The target was a bacterial ribosomal RNA adenine methylase transferase N-terminal domain-containing protein.

Target sequence: MGLSDSQNYINNQQLVNKLLKFVDFESTKTILEIGPGKGIITDVLIKQNKKIIAIEADSKLFSELQKKYANTTNLSLIKADFLKYTTPNEPFTVVSNIPFNITANIIKKITNEQSKLYVAYLIMQKDAVIKFIGAPHAHSPVLSHILNINFEIKLLMDIDKLNYSPRPKFNTAFVSIKKREKPVFDKQKSEQFKDFLVYIFERRKPLIKEALKSVMSNLQVKIILDNLHIPENKEIKKILFTDWVSIFETFASHAPEKSKIKIYGSYKKLLVEQSQLQKINRTRKDT

Starting minibinder sequence: MKYKLELDPDSNPLQYALALAAYDTLLDAKVDGNTIYIIPNPDDPWGKEALENAKKKGIKVIEID

Folding the sequences together gives this model.
């Protein structure tokens, strides 16, 4: 299945020009575009004094782009499935209207530990943006907090669905995902924070007071929630990343050693379970 | 017995209270600015030591009823 089957093309050049004013073109030499479509964003990117790599999986679109950019020397147009493409081995910037059906997979790929992503500027469905930005805009999944350790995620602009052909079901938004110069935690604390969050969310206690009792004393929970001005009945899904950082720092500094042992390995266990689910889904699709 | 611990403004009363609250050391605790109100657990050896350790650090410890 090619990416064109799930693409919605921006048909407003004025909007594209406005969006690309947010883009930092100076911090990297390489710009990667995923799924250029008919090239409306590509047309602006090639005018930058940068190396442009454009990845298009659809054979028909690829052929049309080859003709359109035949004489464009700073563009490397590649026919590939981006999810199988090896990202550049030098710092790079992503600027893309990404295929909506693989948004999570693209973000996972460009933000993985081996990636040299500096910043991604993505057009995404608004529901997907809410999932990755988290509170206060919507319920935060634990994975958005994990991403926030190494990446700052910002909503840059809302985009009305009327700017597309064909029109998508939902509005979209322009988002930046920027590698932090300094991660919120060093490597050791990052692993502990991931374990902490996963362990707490897996207690299946939706309210913060009851969820935290699994890892801290009743008095510690009372003191920290009071200090952060968090109601005891606030849902854990609605807690801000910055508040989770503060709660974790309390846990890391003051929780009993037995509690620190309890959380150990929770994130690795989650990754194994997710890997097993993906294997099952691939087997079912083949049959 | 309830006690009032008056800490220096430059100290970190929140972190001090959180450390004291880690185990069964206290029956209750509240932080109000630079003041910590505690009820030590009489059945816990660390509860008795919490008051003495505060005094050794120069923290003013006031019994309140």
């Amino acid at each position: 299945m090619g990416l064109s089957d799930s693409q919605n093309y921006i048909n407003n050049q004025q909007l594209v020009n406005k969006l690309l004013k947010f883009v930092d073109f100076e911090s990297t030499k390489t710009i990667l575009e995923i799924g250029p479509g008919k090239g409306i964003i590509t047309d602006v990117l090639i005018k930058q004094n940068k190396k442009i790599i454009a990845i298009e999986a659809d054979s028909k679109l690829f052929s049309e782009l080859q003709k359109k950019y035949a004489n464009t020397t700073n563009l490397s147009l590649i026919k590939a499935d981006f999810l199988k493409y090896t990202t550049p081995n030098e710092p790079f910037t992503v600027v893309s209207n990404i295929p909506f059906n693989i948004t999570a997979n693209i973000i996972k790929k460009i933000t993985n530990e081996q990636s040299k992503l500096y910043v991604a500027y993505l057009i995404m469905q608004k529901d997907a943006v809410i999932k990755f930005i988290g509170a206060p805009h919507a319920h935060s999944p634990v994975l958005s907090h994990i991403l926030n350790i190494n990446f700052e995620i910002k909503l840059l602009m809302d985009i009305d669905k009327l700017n597309y052909s064909p029109r998508p079901k939902f509005n979209t938004a322009f988002v930046s995902i920027k590698k932090r110069e300094k991660p919120v935690f060093d490597k050791q604390k990052s692993e502990q924070f991931k374990d902490f969050l996963v362990y707490i969310f897996e207690r299946r206690k939706p309210l913060i007071k009851e969820a935290l009792k699994s890892v801290m004393s009743n008095l510690q929970v009372k003191i920290i929630l009071d200090n952060l001005h968090i109601p005891e009945n606030k849902e854990i899904k609605k807690i801000l990343f910055t508040d989770w950082v503060s709660i974790f720092e309390t846990f890391a500094s003051h929780a009993p050693e037995k509690s620190k042992i309890k959380i150990y390995g929770s994130y690795k266990k989650l990754l194994v379970e997710q890997s097993q689910l993906q294997k099952i889904n691939r087997t079912r699709k083949d049959t | 017995m309830k006690y009032k611990l008056e800490l220096d403004p430059d100290s970190n009363p929140l972190q001090y209270a959180l450390a004291l609250a880690a185990y069964d050391t206290l029956l209750d605790a509240k932080v109000d600015g630079n003041t910590i109100y505690i009820i030590p657990n009489p059945d816990d050896p660390w509860g008795k030591e919490a008051l003495e350790n505060a005094k050794k650090k120069g923290i003013k410890v006031i019994e309140i009823d």

All structures and effects on binding described here were computed by structure prediction, and none was measured.

The first candidate carried L14->R in the binder's first helix, where the leucine had rested against the target's N227. It was expected to be a weaker binder than the starting design, which therefore remained the template, the best design so far. The arginine variant could not be placed reliably on the target. A long, charged side chain may have been a poor match for a spot that suited a compact nonpolar one.

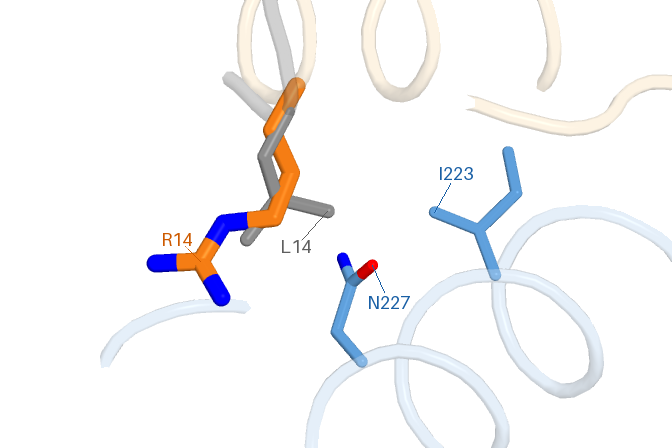
L14->R beside the target's I223 and N227, with the old side chain in gray, the new one in orange and target residues in blue. Throughout, dashed lines are the polar contacts of just the one model drawn; the text counts only contacts that most of the models share.

The second candidate combined L18->I/L26->F/L27->I. The binder's L18, also in the first helix, had nestled among the target's Q220, I223, T250 and H254, with a backbone hydrogen bond to Q220. L26, in a loop, had leaned on the target's L219, which L27, in the second strand, only grazed. This was a poorer predicted binder, and its position on the target was uncertain. All three substitutions preserved hydrophobicity, so shape was the likelier problem, though no single change could be blamed.

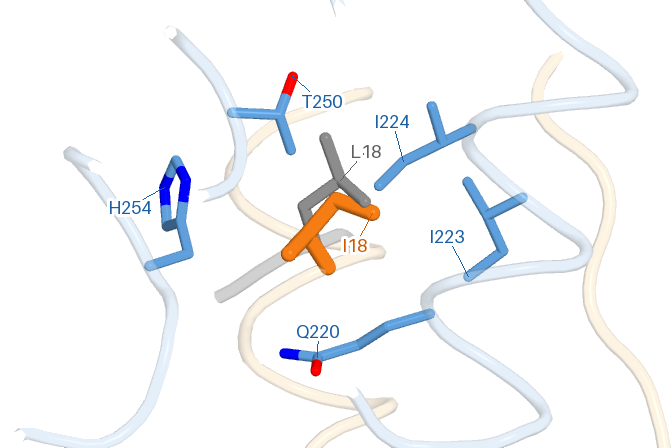
L18->I among the target's Q220, I223, I224, T250 and H254.

Next came Y23->F/L26->E/G47->Y. The binder's loop residues Y23 and L26 had lain against the target's P256 and L219 respectively, while G47, in the second helix, had no lasting contact. The candidate was expected to be a much weaker binder. No dependable complex emerged. Placing a carboxylate beside the target's greasy L219 was one plausible cost, but the other substitutions could also have contributed.

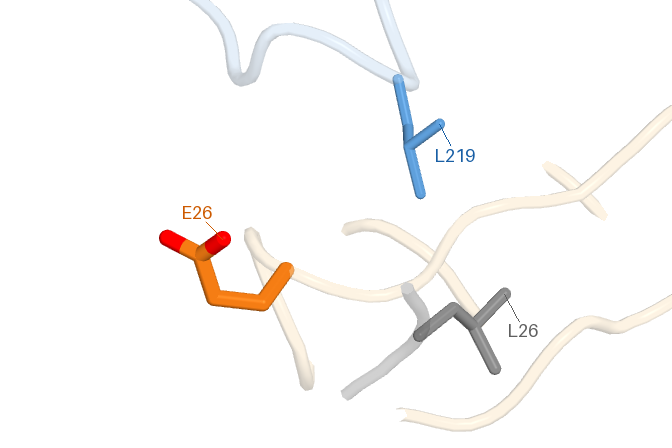
L26->E near the target's L219, with the variant superimposed on the template's pose.

The fourth candidate introduced Q15->D/A22->K/I38->L. In the binder's first helix, Q15 had touched and hydrogen-bonded to the target's H254, and A22 had just brushed S217, Q220, H254 and P256. I38, in the third strand, had no persistent contact. The result was a much better predicted binder and became the template. D15 kept both interactions with H254, K22 settled against P256, and L38 made no steady contact. Aspartate may have offered the histidine a better hydrogen-bond acceptor, and lysine's methylene chain could reach surface that alanine could not, but the gain belonged to the three substitutions together.

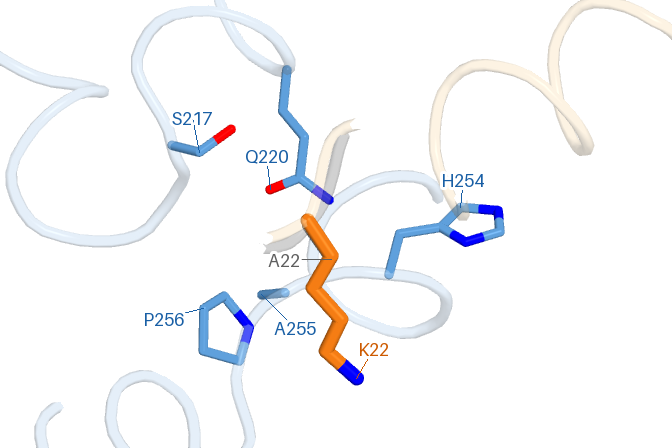
A22->K with the target's S217, Q220, H254, A255 and P256.

In L14->V/D15->L, the substitutions fell on the binder's contact with the target's N227 and its hydrogen-bonding partner for H254. A much poorer predicted binder resulted. V14 still met N227, and L15 still lay against H254, but its hydrogen bond now involved the backbone. Leucine has no polar side-chain group to offer a histidine, and valine is shorter than leucine and less favorable in a helix, so either change might have mattered.

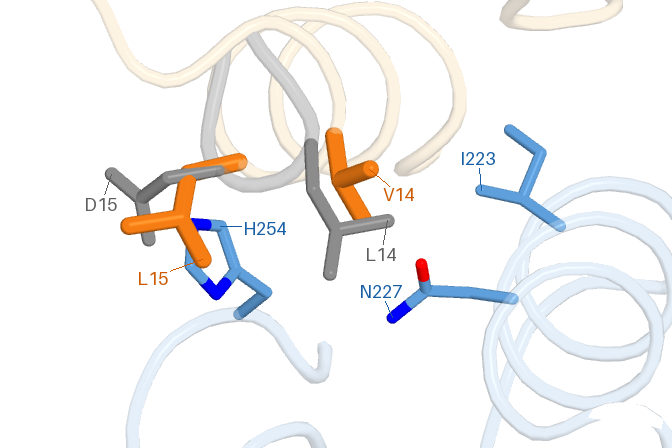
L14->V/D15->L with the target's I223, N227 and H254.

D28->F altered the binder's second strand, where the aspartate had formed a salt bridge with the target's K222. This candidate was expected to be a weaker binder than the template. The phenylalanine only skimmed the target's L219. It had apparently traded a useful charge pair for very little nonpolar contact.

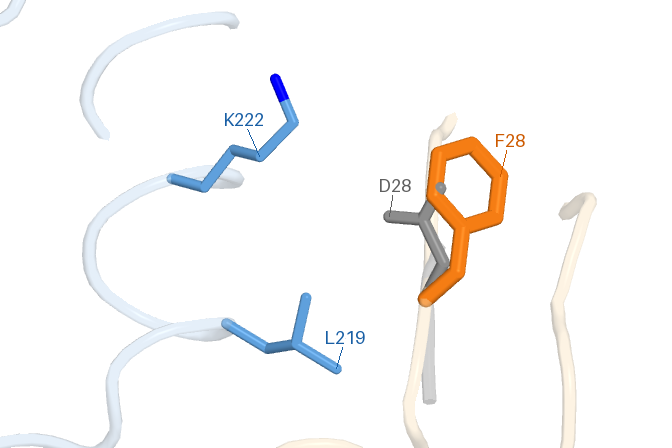
D28->F near the target's L219 and K222.

The seventh candidate, T25->A, changed a binder loop residue that had no consistent contact with the target. It was a better predicted binder and took over as the template. The alanine made no steady contact either, so the contacts did not explain the gain. An effect on the shape of the loop carrying the binder's Y23 and L26 was one possibility.

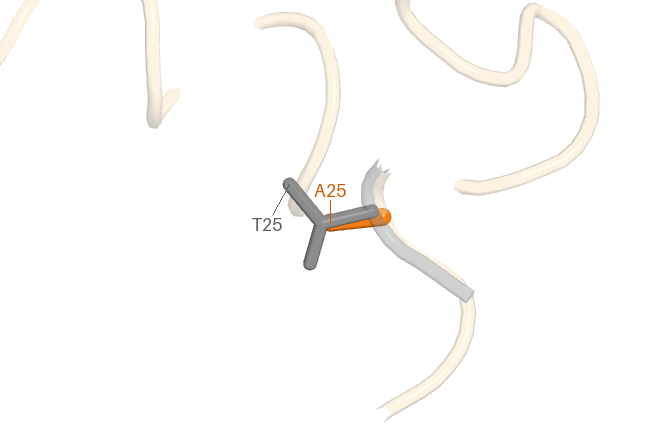
T25->A, with no target residue close enough to be drawn.

D10->E/W46->E involved a loop position and a position in the binder's second helix, neither in regular contact with the target. The pair was expected to make a stronger binder, and both substitutions passed into the template. Neither glutamate engaged the target steadily. The reason was not evident from the interface, although W46->E did add negative charge to a binder facing a lysine-rich target.

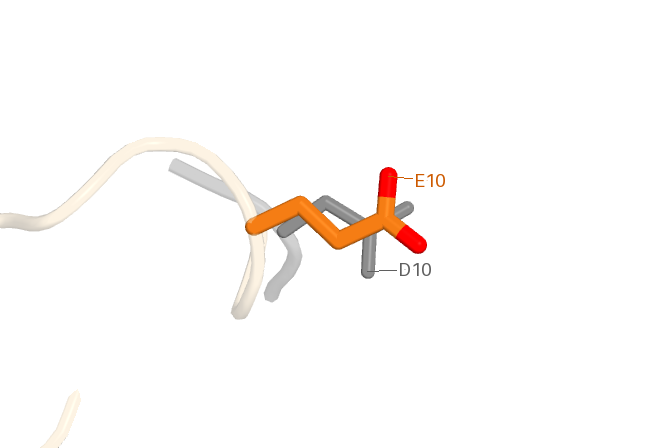
D10->E, with no target residue near enough to be shown.

With L14->G, the binder's side chain next to the target's N227 was removed altogether. The candidate was a far poorer predicted binder. G14 had no stable contact, and the binder's K22, which in this template reached the target's H254 and A255 as well as P256, lost its contact with H254. Glycine both gives up packing surface and tends to loosen a helix, which could explain an effect two turns away.

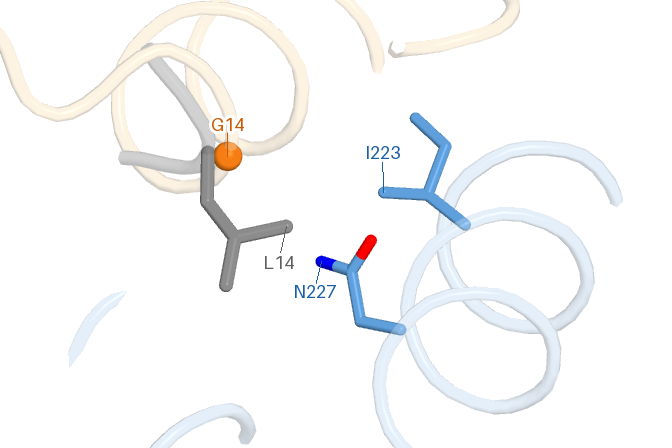
L14->G beside the target's I223 and N227.

The tenth candidate paired L18->A/A29->I. The binder's L18 had filled the space between the target's Q220, I223, T250 and H254, and A29, in the second strand, had touched L219. This design was expected to be a much weaker binder. A18 kept the backbone hydrogen bond to Q220 but otherwise reached only H254. I29 stayed against L219 and added a backbone hydrogen bond to the target's K222. Elsewhere, the binder's L14 met I223, A19 met H254 and D15 gained a backbone hydrogen bond to H254, while L26 left L219. These new contacts probably reflected a shifted fit that did not make up for the missing leucine.

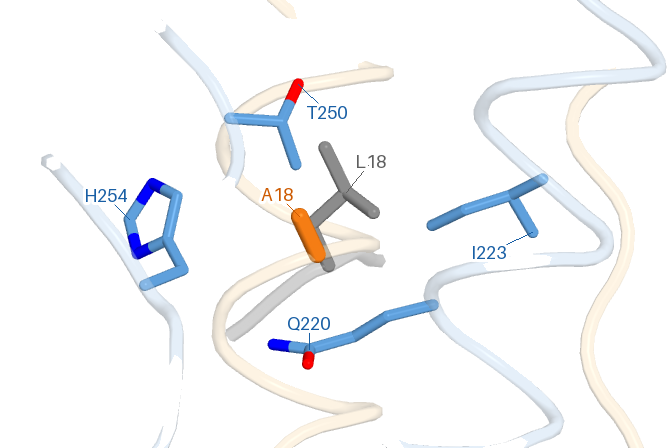
L18->A among the target's Q220, I223, T250 and H254.

L18->N/D28->L changed the same enclosed binder leucine together with the aspartate that paired with the target's K222. It gave a much poorer predicted binder, with no trustworthy placement on the target. An amide would be costly to bury beside the target's I223, and leucine cannot form a salt bridge, so both substitutions were suspect.

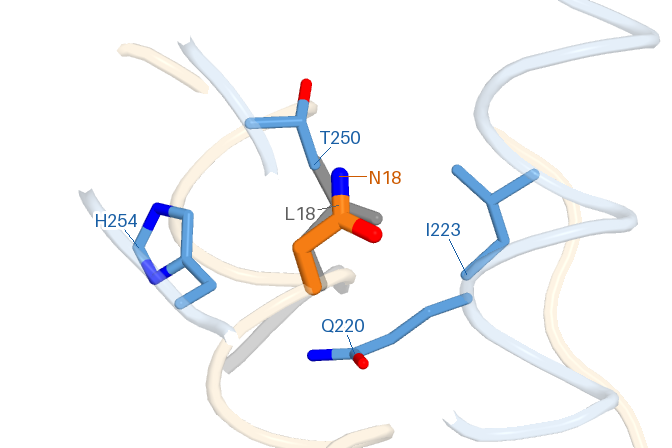
L18->N with the target's Q220, I223, T250 and H254.

The twelfth candidate was D15->Y/K22->Y. The binder's D15 had hydrogen-bonded to the target's H254, and K22 had stretched across H254, A255 and P256. The expectation was for a far weaker binder. Y15 touched H254 without a hydrogen bond, Y22 retained only P256, and the binder's Y23 lost P256. Meanwhile, its L18 reached the target's I224, and A29 gained contact with I223 and a backbone hydrogen bond to K222. The bulky rings may have tilted the binder away from the patch around H254.

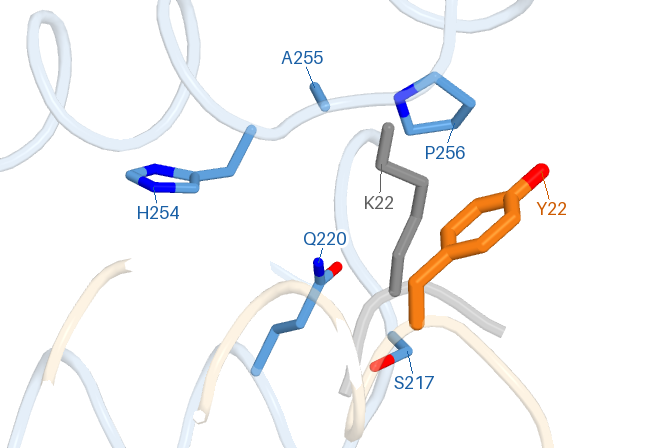
K22->Y with the target's S217, Q220, H254, A255 and P256.

D15->Y/A21->G again changed the partner of the target's H254, this time with a first-helix alanine that had sat against L219 and Q220 and made a backbone hydrogen bond to S217. It too was a much poorer predicted binder. Y15 again lacked the hydrogen bond, and G21 kept only the bond to S217. The binder's K22 lost H254 and Y23 lost P256, while A29 gained a backbone hydrogen bond to the target's K222. The recurring pattern suggested that tyrosine at position 15 disturbed the fit, though losing the alanine's methyl group may have added to the cost.

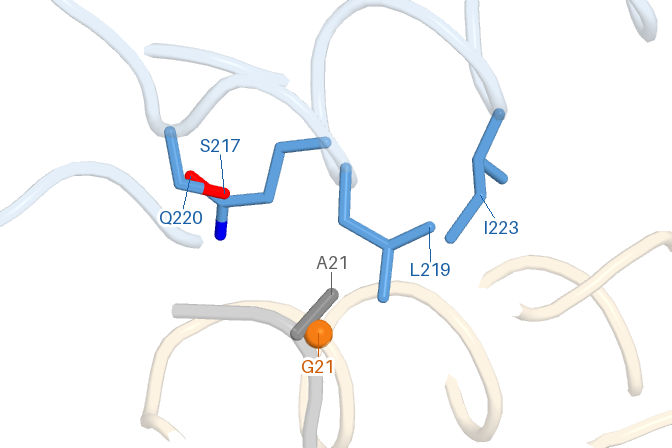
A21->G with the target's S217, L219, Q220 and I223.

A17->K/L18->K placed adjacent lysines in the binder's first helix, where A17 had lightly touched the target's I223 and L18 had been surrounded by Q220, I223, T250 and H254. The candidate was expected to be a much weaker binder. The prediction did not settle on a bound arrangement. Burying a charge at position 18 was probably unfavorable, and the target's nearby K222 may have added repulsion.

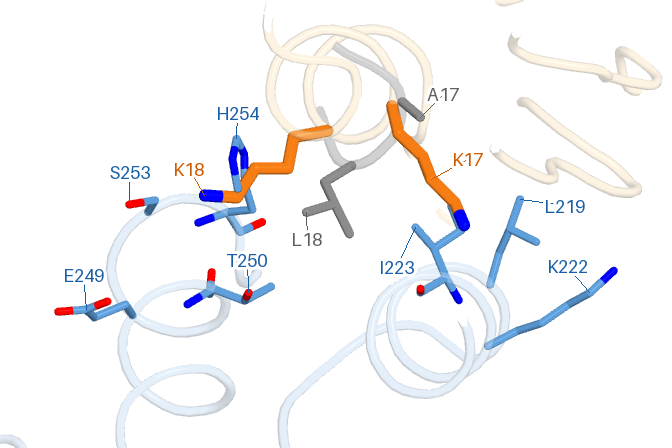
A17->K/L18->K superimposed on the template's pose, with the target's L219, K222, I223, E249, T250, S253 and H254.

K22->F/Y23->H changed the binder lysine that spanned the target's H254, A255 and P256 and the tyrosine that lay against P256. This made a far poorer predicted binder. F22 held A255 and P256 but not H254, and H23 had no sustained contact. A rigid ring seemed less able than lysine to follow this surface, and the smaller, more polar histidine may have covered proline less well than tyrosine.

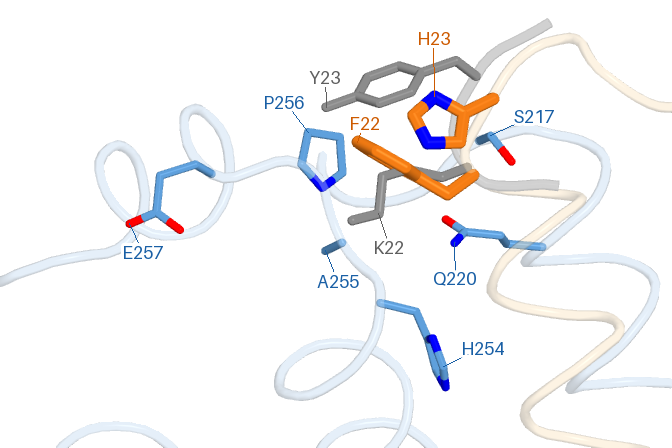
K22->F/Y23->H with the target's S217, Q220, H254, A255, P256 and E257.

D15->Q/K22->L/L26->A restored the binder's original glutamine in place of the aspartate bonded to the target's H254, and shortened the side chains that had touched H254 through P256 and L219. A much weaker binder was expected, and the binding mode could not be resolved. Glutamine had been compatible with the starting complex, so the smaller side chains at positions 22 and 26 probably shared responsibility.

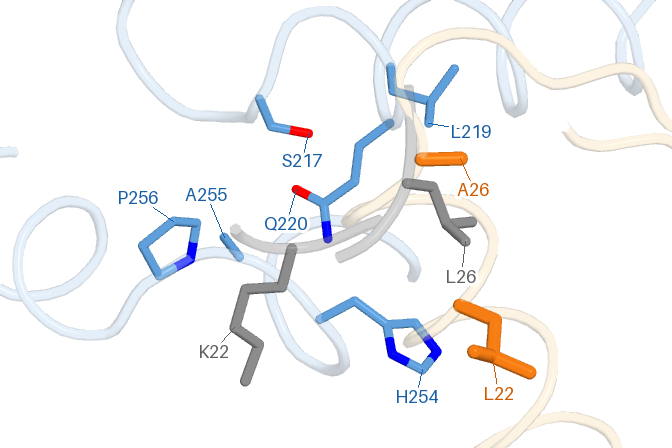
K22->L/L26->A superimposed on the template's pose, with the target's S217, L219, Q220, H254, A255 and P256.

The best design overall was the eighth candidate, carrying D10->E/Q15->D/A22->K/T25->A/I38->L/W46->E. It was a much better predicted binder than the starting design, and its interface was modelled with confidence.

Final sequence: MKYKLELDPESNPLDYALALAKYDALLDAKVDGNTIYLIPNPDDPEGKEALENAKKKGIKVIEID

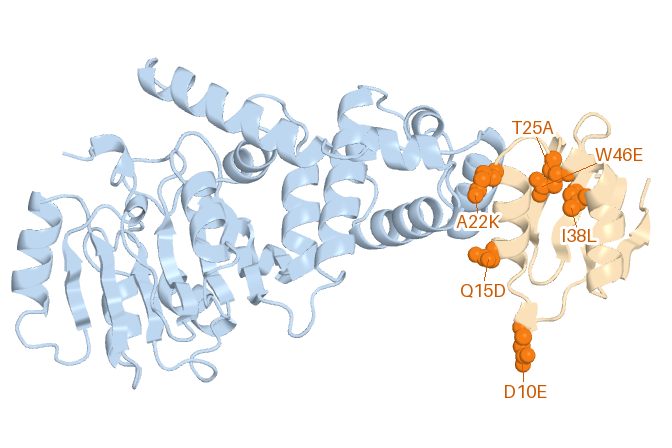
The whole final complex, with the target in pale blue, the binder in pale orange and side chains that differ from the start as orange spheres.

The predictions favored a binder whose first helix set L18 among the target's Q220, I223, T250 and H254, with L14 against N227 and a small A21 against L219 and Q220. Around the target's H254, A255 and P256, they favored a short hydrogen-bond acceptor at binder position 15 (aspartate), a long flexible side chain at 22 (lysine) and an aromatic ring at 23 (tyrosine). The binder's nonpolar L26 and A29 covered the target's L219, and an acidic residue at 28 paired with its K222. Alanine at binder position 25 and the glutamate pair at 10 and 46 helped without steady contact.

The predictions disfavored arginine or glycine at binder position 14 and phenylalanine at 28, each tested alone. With less certainty, because the substitutions came in groups, they also argued against replacing L18, putting large hydrophobic or aromatic residues at 15, rings at 22 or glycine at 21, and shrinking or charging L26.